Researcher: The target is a glyoxalase/bleomycin resistance/dioxygenase family protein, with this sequence: MHANIARYGIILNSENFDECVAFYRDLFGLRELFKRDEDGFRLTCLEYGDGYLMIEQGGKAKSGIKSPEEGSFKLRFNVEDMAEALAKIRAWGIDAVITKNAWGRTINISDPDGNRVGVRDEAGFALQINA

The starting antibody Fv, with its heavy chain (HC) and light chain (LC) each numbered sequentially, is: VH: EVQLQESGPSLVKPSQTLSLTCSVTGDSSSLLAWSWIRKFPGNKLEYMGYIAYNASPRYHPSLKSRISITRDTSKNQHYLQLSSVTTEDTATYYCANEVDFYWGEGTLVTVSA VL: DIVLTQSPATLSVTPGDSVSLSCRASQSVDDLLHWYQQKSHESPRLLIKYMKTRESGIPSRFSGSGSGTDFTLSINSVETEDFGMYFCQQLNDYPHTFGGGTKLEIK

A model of the two together, with the target as the first chain:
């Protein structure tokens, strides 16, 4: 069967729901598409590039950073200006640094549930895919 | 347009606590991090510390035992307290927005008997 | 603390001259360096952020360049409103630190 995919999406189940919604919406400036509260089950859908990030109540938080075994997916945000991104992350209250790699620059942080989140230079990524 | 304004006493006696308020008016989209910076006689600037969006403060190590930066988001204000001041704390004090690079007008505080 | 050393301390020029102001860091600050202008009795005004990005509303005669430890603020054809103090600031390491400043004055 051929599927004509109109949009990609990610559902993130979050124990610290309000904190995770604020983290993704306000730190990364993601536009809120809609939210629902159905009998105490809450979700918030955020714009995520050409797709969406839907944060739903549920999941299991960790007080530290989750390992790949505890959470196989890592959300990534490609940005135009890594220094500006670092400044915003630090202004949020996260003590982060830019890591320089041969292929590009990254910032590695975690969300309020301990899920791994990465920030990546778009210019470096574009060079990789156009090579 | 965001505007920042420092307020507080212009004269403080040695050993007292210096207390300043930064009032923010205009577009509230700049409520991420708030900094205090001071300029000594002779044009030397010192970054004193900030309070992050998550209310976590971070202070210059040389000031850590004497400084407190707090905020009241309902009033759009943040505060500097510097205890046990000496004449070496005489400076012009500025509040600033960490992300959007706004600076207050500054307020001269003289520490003198 | 990262020490930023600005040179020269004073630069005397005639309007129309082109000048370069230097800021040298004691260790790498990547591109996390800002340039401010401060005139007498005014608050600092951001000119260049993140080494080379000109702030909105800043004239194109201002430009920033450099890398790592050596940074330059260039003013092409100085105008009378450009006289005053210029400071660099690094944000790579805490505490954030400022340079000692360069005074740009009329000859």

Modeller: All the structures and binding effects discussed here are computed predictions, not measurements.

Researcher: Is LC D93->Q likely to make the binder stickier toward the target?

Modeller: No, predicted binding is about unchanged. The aspartate in CDR-L3 has no stable contact with the target, and glutamine only grazes target R90. Removing the charge and lengthening the side chain creates no substantial interaction.

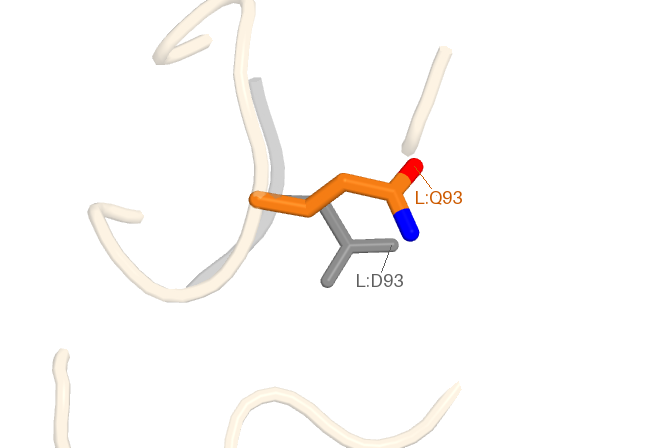
LC D93->Q is shown with the old side chain gray and the new one orange; target residues, blue in close-ups, are too distant to appear here. Here and below, any dashes link polar atoms that lie close in one sampled model; the text counts only contacts that most of the models share.

Researcher: Where does LC H96->Y land relative to the best design so far?

Modeller: On par with it, in the predictions. This CDR-L3 histidine also lacks a steady partner, and the larger tyrosine ring just reaches target R90. So light a touch seems to add little.

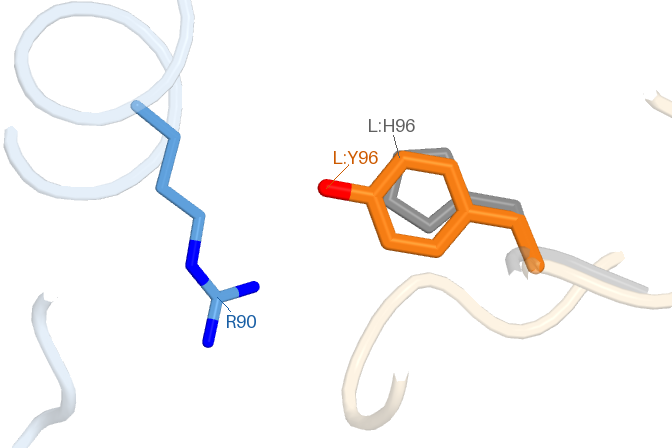
LC H96->Y is shown beside target R90.

Researcher: Does LC D31->W hurt or help binding?

Modeller: Neither, as modelled. The CDR-L1 aspartate brushes target A83 and R105, while tryptophan rests against both and against target I98. However, LC Y50 loses its packing against target A87, so the gain and loss may offset each other.

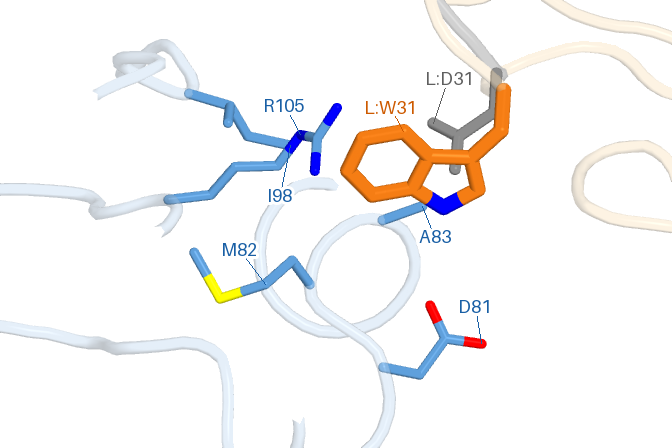
LC D31->W is shown with target D81, M82, A83, I98 and R105.

Researcher: Is HC Y53->P likely to make the binder stickier?

Modeller: No, it is predicted to be far less sticky. This CDR-H2 tyrosine lies against target W92, and its backbone hydrogen-bonds to the backbone of target A91. The proline candidate has no reliable modelled pose, so its contacts are unknown. Proline lacks an amide hydrogen and restricts the backbone, which could disrupt that pairing or the loop's shape.

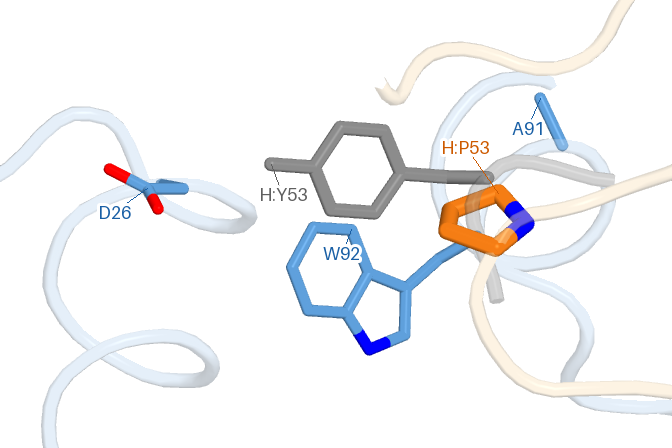
HC Y53->P is shown with target D26, A91 and W92.

Researcher: Where does the HC R58->K candidate land?

Modeller: Level with the best design so far in predicted binding. Arginine at this CDR-H2 position only skims target D95, whereas lysine forms a salt bridge with it. The contacts don't explain why that brings no benefit, though the cost of drawing charged groups out of water can cancel their attraction.

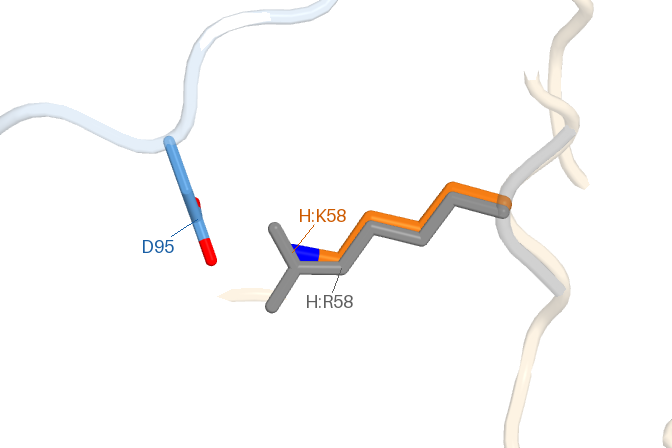
HC R58->K is shown beside target D95.

Researcher: Say whether HC A52->G hurts or helps.

Modeller: It hurts predicted binding greatly. The CDR-H2 alanine makes only faint contact with target R90, A91, W92 and G93, yet with glycine the binder cannot be placed with confidence. Glycine frees the backbone, so one possibility is that alanine steadies the loop for the backbone hydrogen bonds made by its neighbours, HC Y53 and N54.

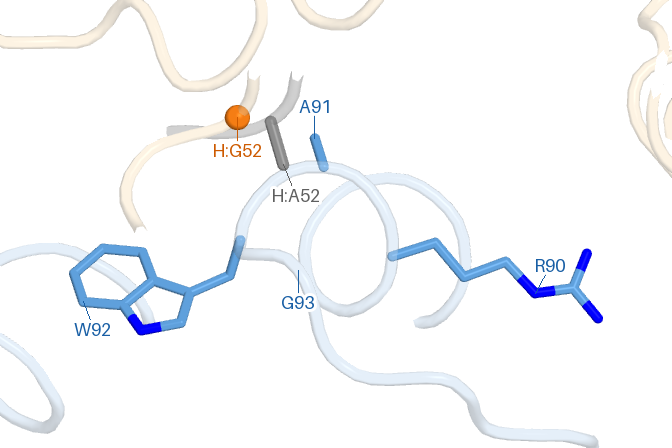
HC A52->G is shown with target R90, A91, W92 and G93.

Researcher: Would LC L32->A make the binder stickier?

Modeller: No, binding is expected to stay much the same. The CDR-L1 leucine sits against target A83. Alanine gives up that contact, and LC Y50 also stops packing against target A87. Neither contact appears essential in this candidate.

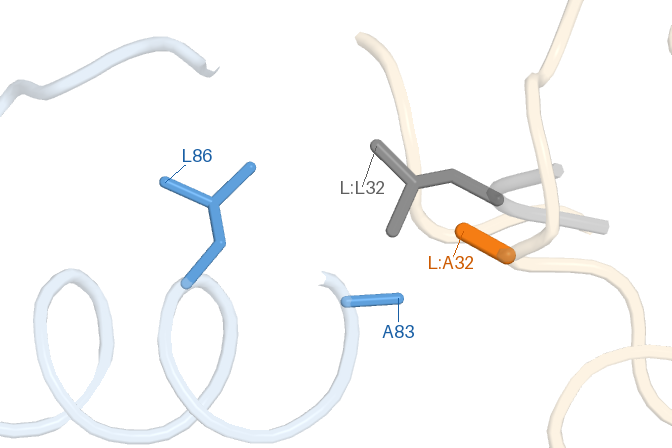
LC L32->A is shown with target A83 and L86.

Researcher: Where does HC A33->W land against the best design so far?

Modeller: Far below it, by prediction. The small CDR-H1 alanine fits against target A91, and the tryptophan candidate yields no trustworthy arrangement of the complex. A plausible inference is that the surfaces approach too closely here to admit a bulky ring.

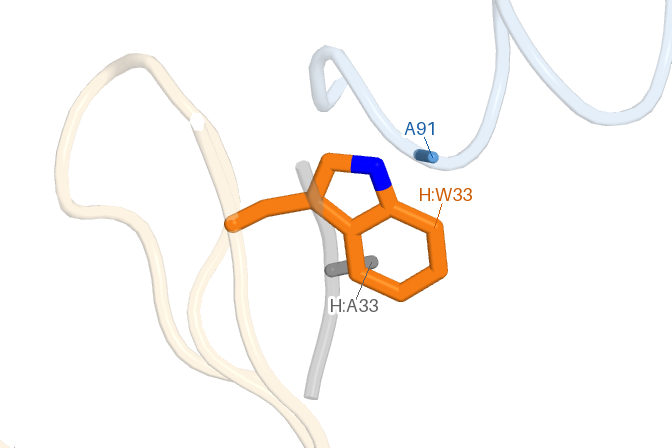
HC A33->W is shown beside target A91.

Researcher: Does HC Y50->I help or hurt?

Modeller: Neither, according to the predictions. The CDR-H2 tyrosine has only a glancing contact with target R90, and isoleucine has no lasting contact, so little seems to be lost. The starting sequence remains the best design so far.

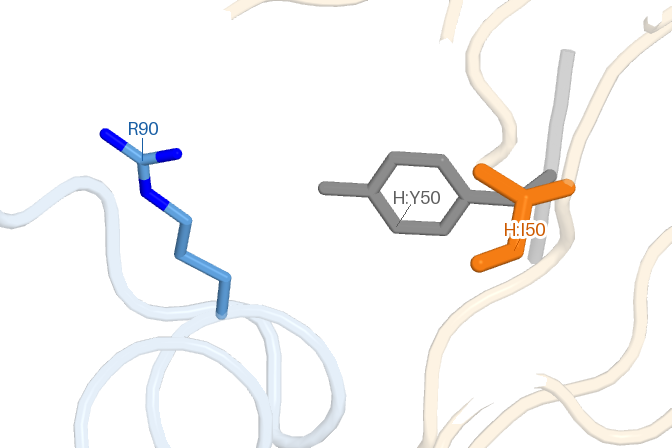
HC Y50->I is shown beside target R90.

Researcher: Is LC T53->R likely to make the binder stickier?

Modeller: Yes, it is predicted to be stickier. The CDR-L2 threonine has no steady target partner. Arginine lies against target D81 and forms salt bridges with both D81 and target E84. Its length and positive charge seem well suited to this acidic patch, where a loop leads into a helix. This candidate becomes the best design so far, and the swap is carried forward.

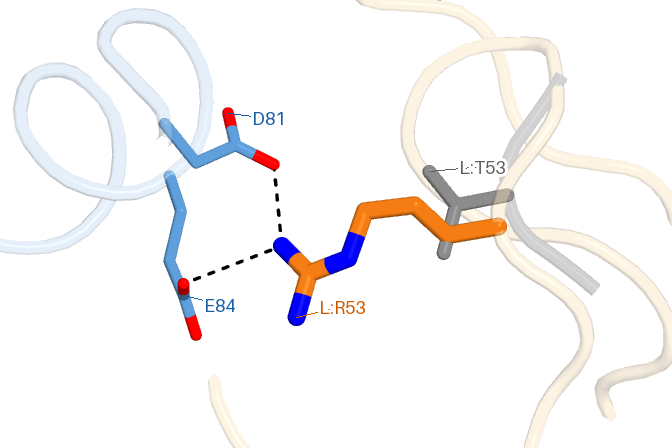
LC T53->R is shown with target D81 and E84.

Researcher: Where does adding HC L32->F land relative to that design?

Modeller: On par in computed binding. In that design the CDR-H1 leucine already nestles against target K88, A91 and W92. Phenylalanine keeps those contacts and extends to target L27. Either hydrophobic side chain seems adequate, and leucine stays.

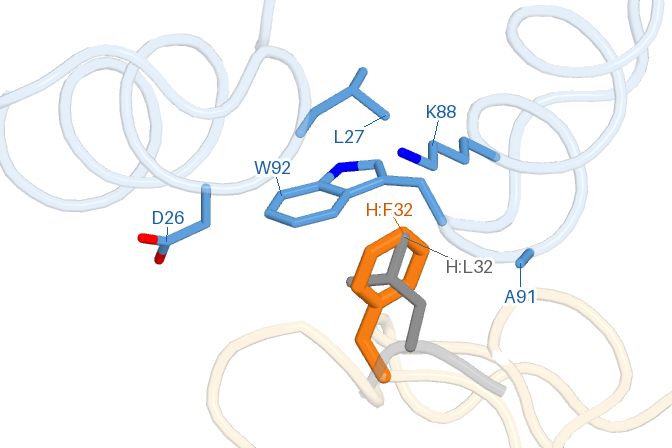
HC L32->F is shown with target D26, L27, K88, A91 and W92.

Researcher: Say whether HC Y53->R hurts or helps.

Modeller: It helps predicted binding by a large margin. Arginine preserves tyrosine's backbone hydrogen bond with target A91 and its packing against target W92, and adds packing and a salt bridge with target D26. Next door, HC N54 gains packing against target G93 and a hydrogen bond to its backbone.

There are possible costs: the arginine comes near the like charge of target R25, and LC L91 loses its backbone hydrogen bond to target R90. Reaching the acidic residue while keeping the local contacts apparently outweighs them. This swap joins LC T53->R in the best design so far.

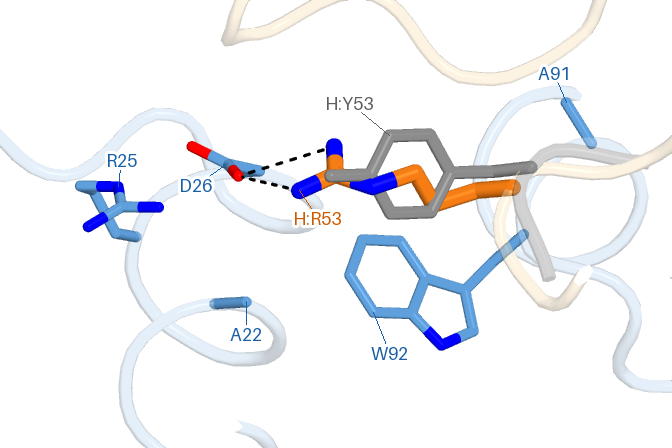
HC Y53->R is shown with target A22, R25, D26, A91 and W92.

Researcher: From there, is HC R53->I likely to make the binder stickier?

Modeller: No, it is expected to be much less sticky. Isoleucine keeps the backbone bond with target A91 and packs against target A91 and W92, but arginine's contacts with target D26 disappear. HC L32 also loses its packing against target K88, A91 and W92.

A new salt bridge from LC D31 to target R105 and the restored bond from LC L91 to target R90 don't compensate. This suggests that hydrophobic contact alone cannot replace arginine's reach and charge, and arginine stays.

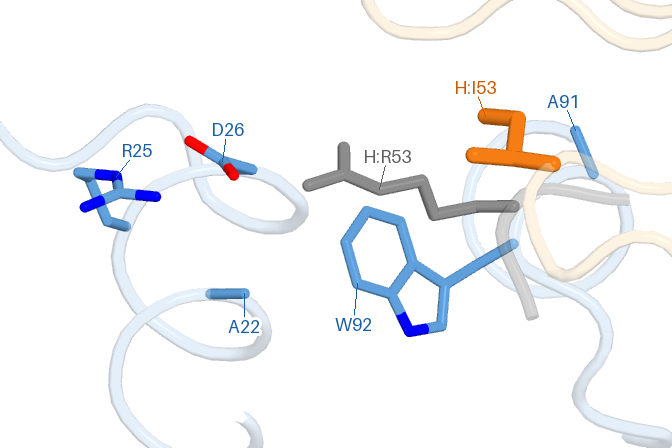
HC R53->I is shown with target A22, R25, D26, A91 and W92.

Researcher: Where does HC S56->R land relative to the best design so far?

Modeller: About level, as modelled. The CDR-H2 serine scarcely meets target G93. Arginine hydrogen-bonds to that residue's backbone and forms a salt bridge with target D95. These contacts look favorable and leave the flat result unexplained, but as with HC R58->K, pairing with target D95 brings no clear gain.

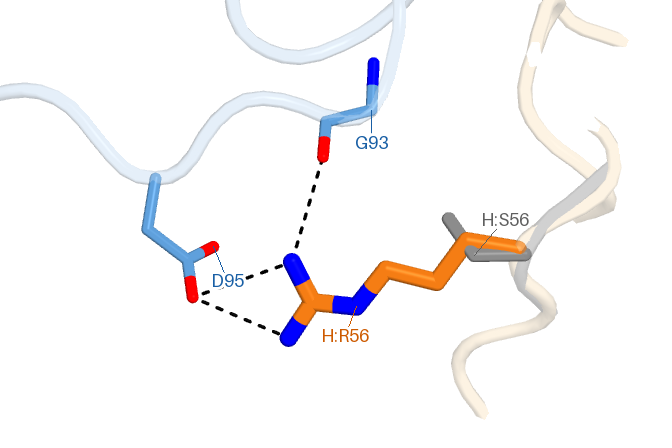
HC S56->R is shown with target G93 and D95.

Researcher: Does HC S30->A hurt or help?

Modeller: Neither, in predicted binding. Serine and alanine at this CDR-H1 position both just brush target D26, so the hydroxyl probably contributes little.

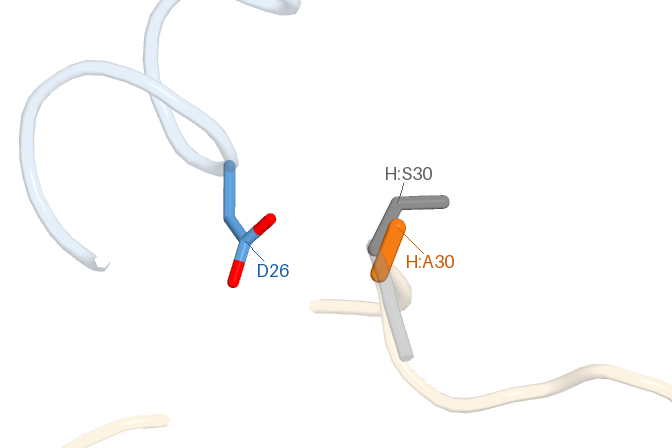
HC S30->A is shown beside target D26.

Researcher: Is LC L32->R likely to make the binder stickier?

Modeller: No, the prediction is that it becomes less sticky. Leucine's packing against target A83 gives way to arginine lying against target L86, with its positive charge near target R90. LC Y50 also loses its packing against target A87. Alanine here sheds the same old contacts without a clear penalty, so charge repulsion or the difficulty of fitting a long charged side chain is the likelier cause.

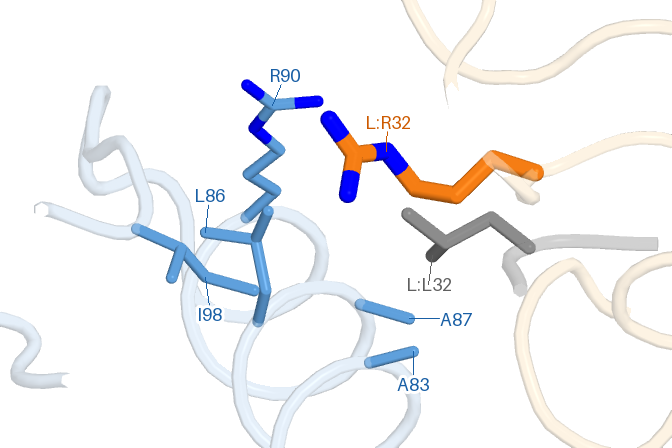
LC L32->R is shown with target A83, L86, A87, R90 and I98.

Researcher: Which design is best overall?

Modeller: The one carrying LC T53->R + HC Y53->R. It is predicted to bind far better than the start, with a confidently modelled interface. Its sequence is: VH: EVQLQESGPSLVKPSQTLSLTCSVTGDSSSLLAWSWIRKFPGNKLEYMGYIARNASPRYHPSLKSRISITRDTSKNQHYLQLSSVTTEDTATYYCANEVDFYWGEGTLVTVSA VL: DIVLTQSPATLSVTPGDSVSLSCRASQSVDDLLHWYQQKSHESPRLLIKYMKRRESGIPSRFSGSGSGTDFTLSINSVETEDFGMYFCQQLNDYPHTFGGGTKLEIK

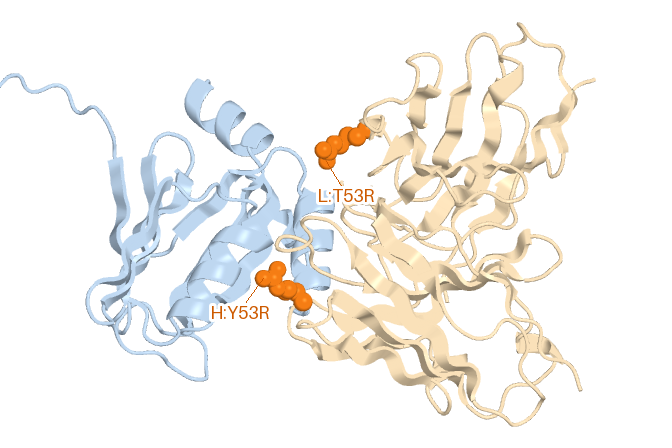
The whole final complex is shown with the target pale blue, the binder pale orange, and the side chains from LC T53->R + HC Y53->R as orange spheres.

Researcher: What does this target want from a binder?

Modeller: The predictions favor long, positive side chains at two acidic sites: HC R53 at target D26, and LC R53 at target D81 and E84. They also favor keeping the fit along the target's helix from A83 to W92. There, HC L32, HC A33, HC V99, LC L32 and LC Y50 supply nonpolar and aromatic packing. HC R53 and N54 pair backbone to backbone with target A91 and W92, while HC Y50 and LC N92 hydrogen-bond with target R90 in the final model.

Alanine is the favored choice over glycine at HC 52 and over tryptophan at HC 33, while HC 32 accepts leucine or phenylalanine. The predictions argue against proline or isoleucine at HC 53, and against arginine at LC 32, close to target R90. Extra contacts alone are not enough: salt bridges to target D95 and larger rings at LC 31 or LC 96 leave predicted binding about where it is.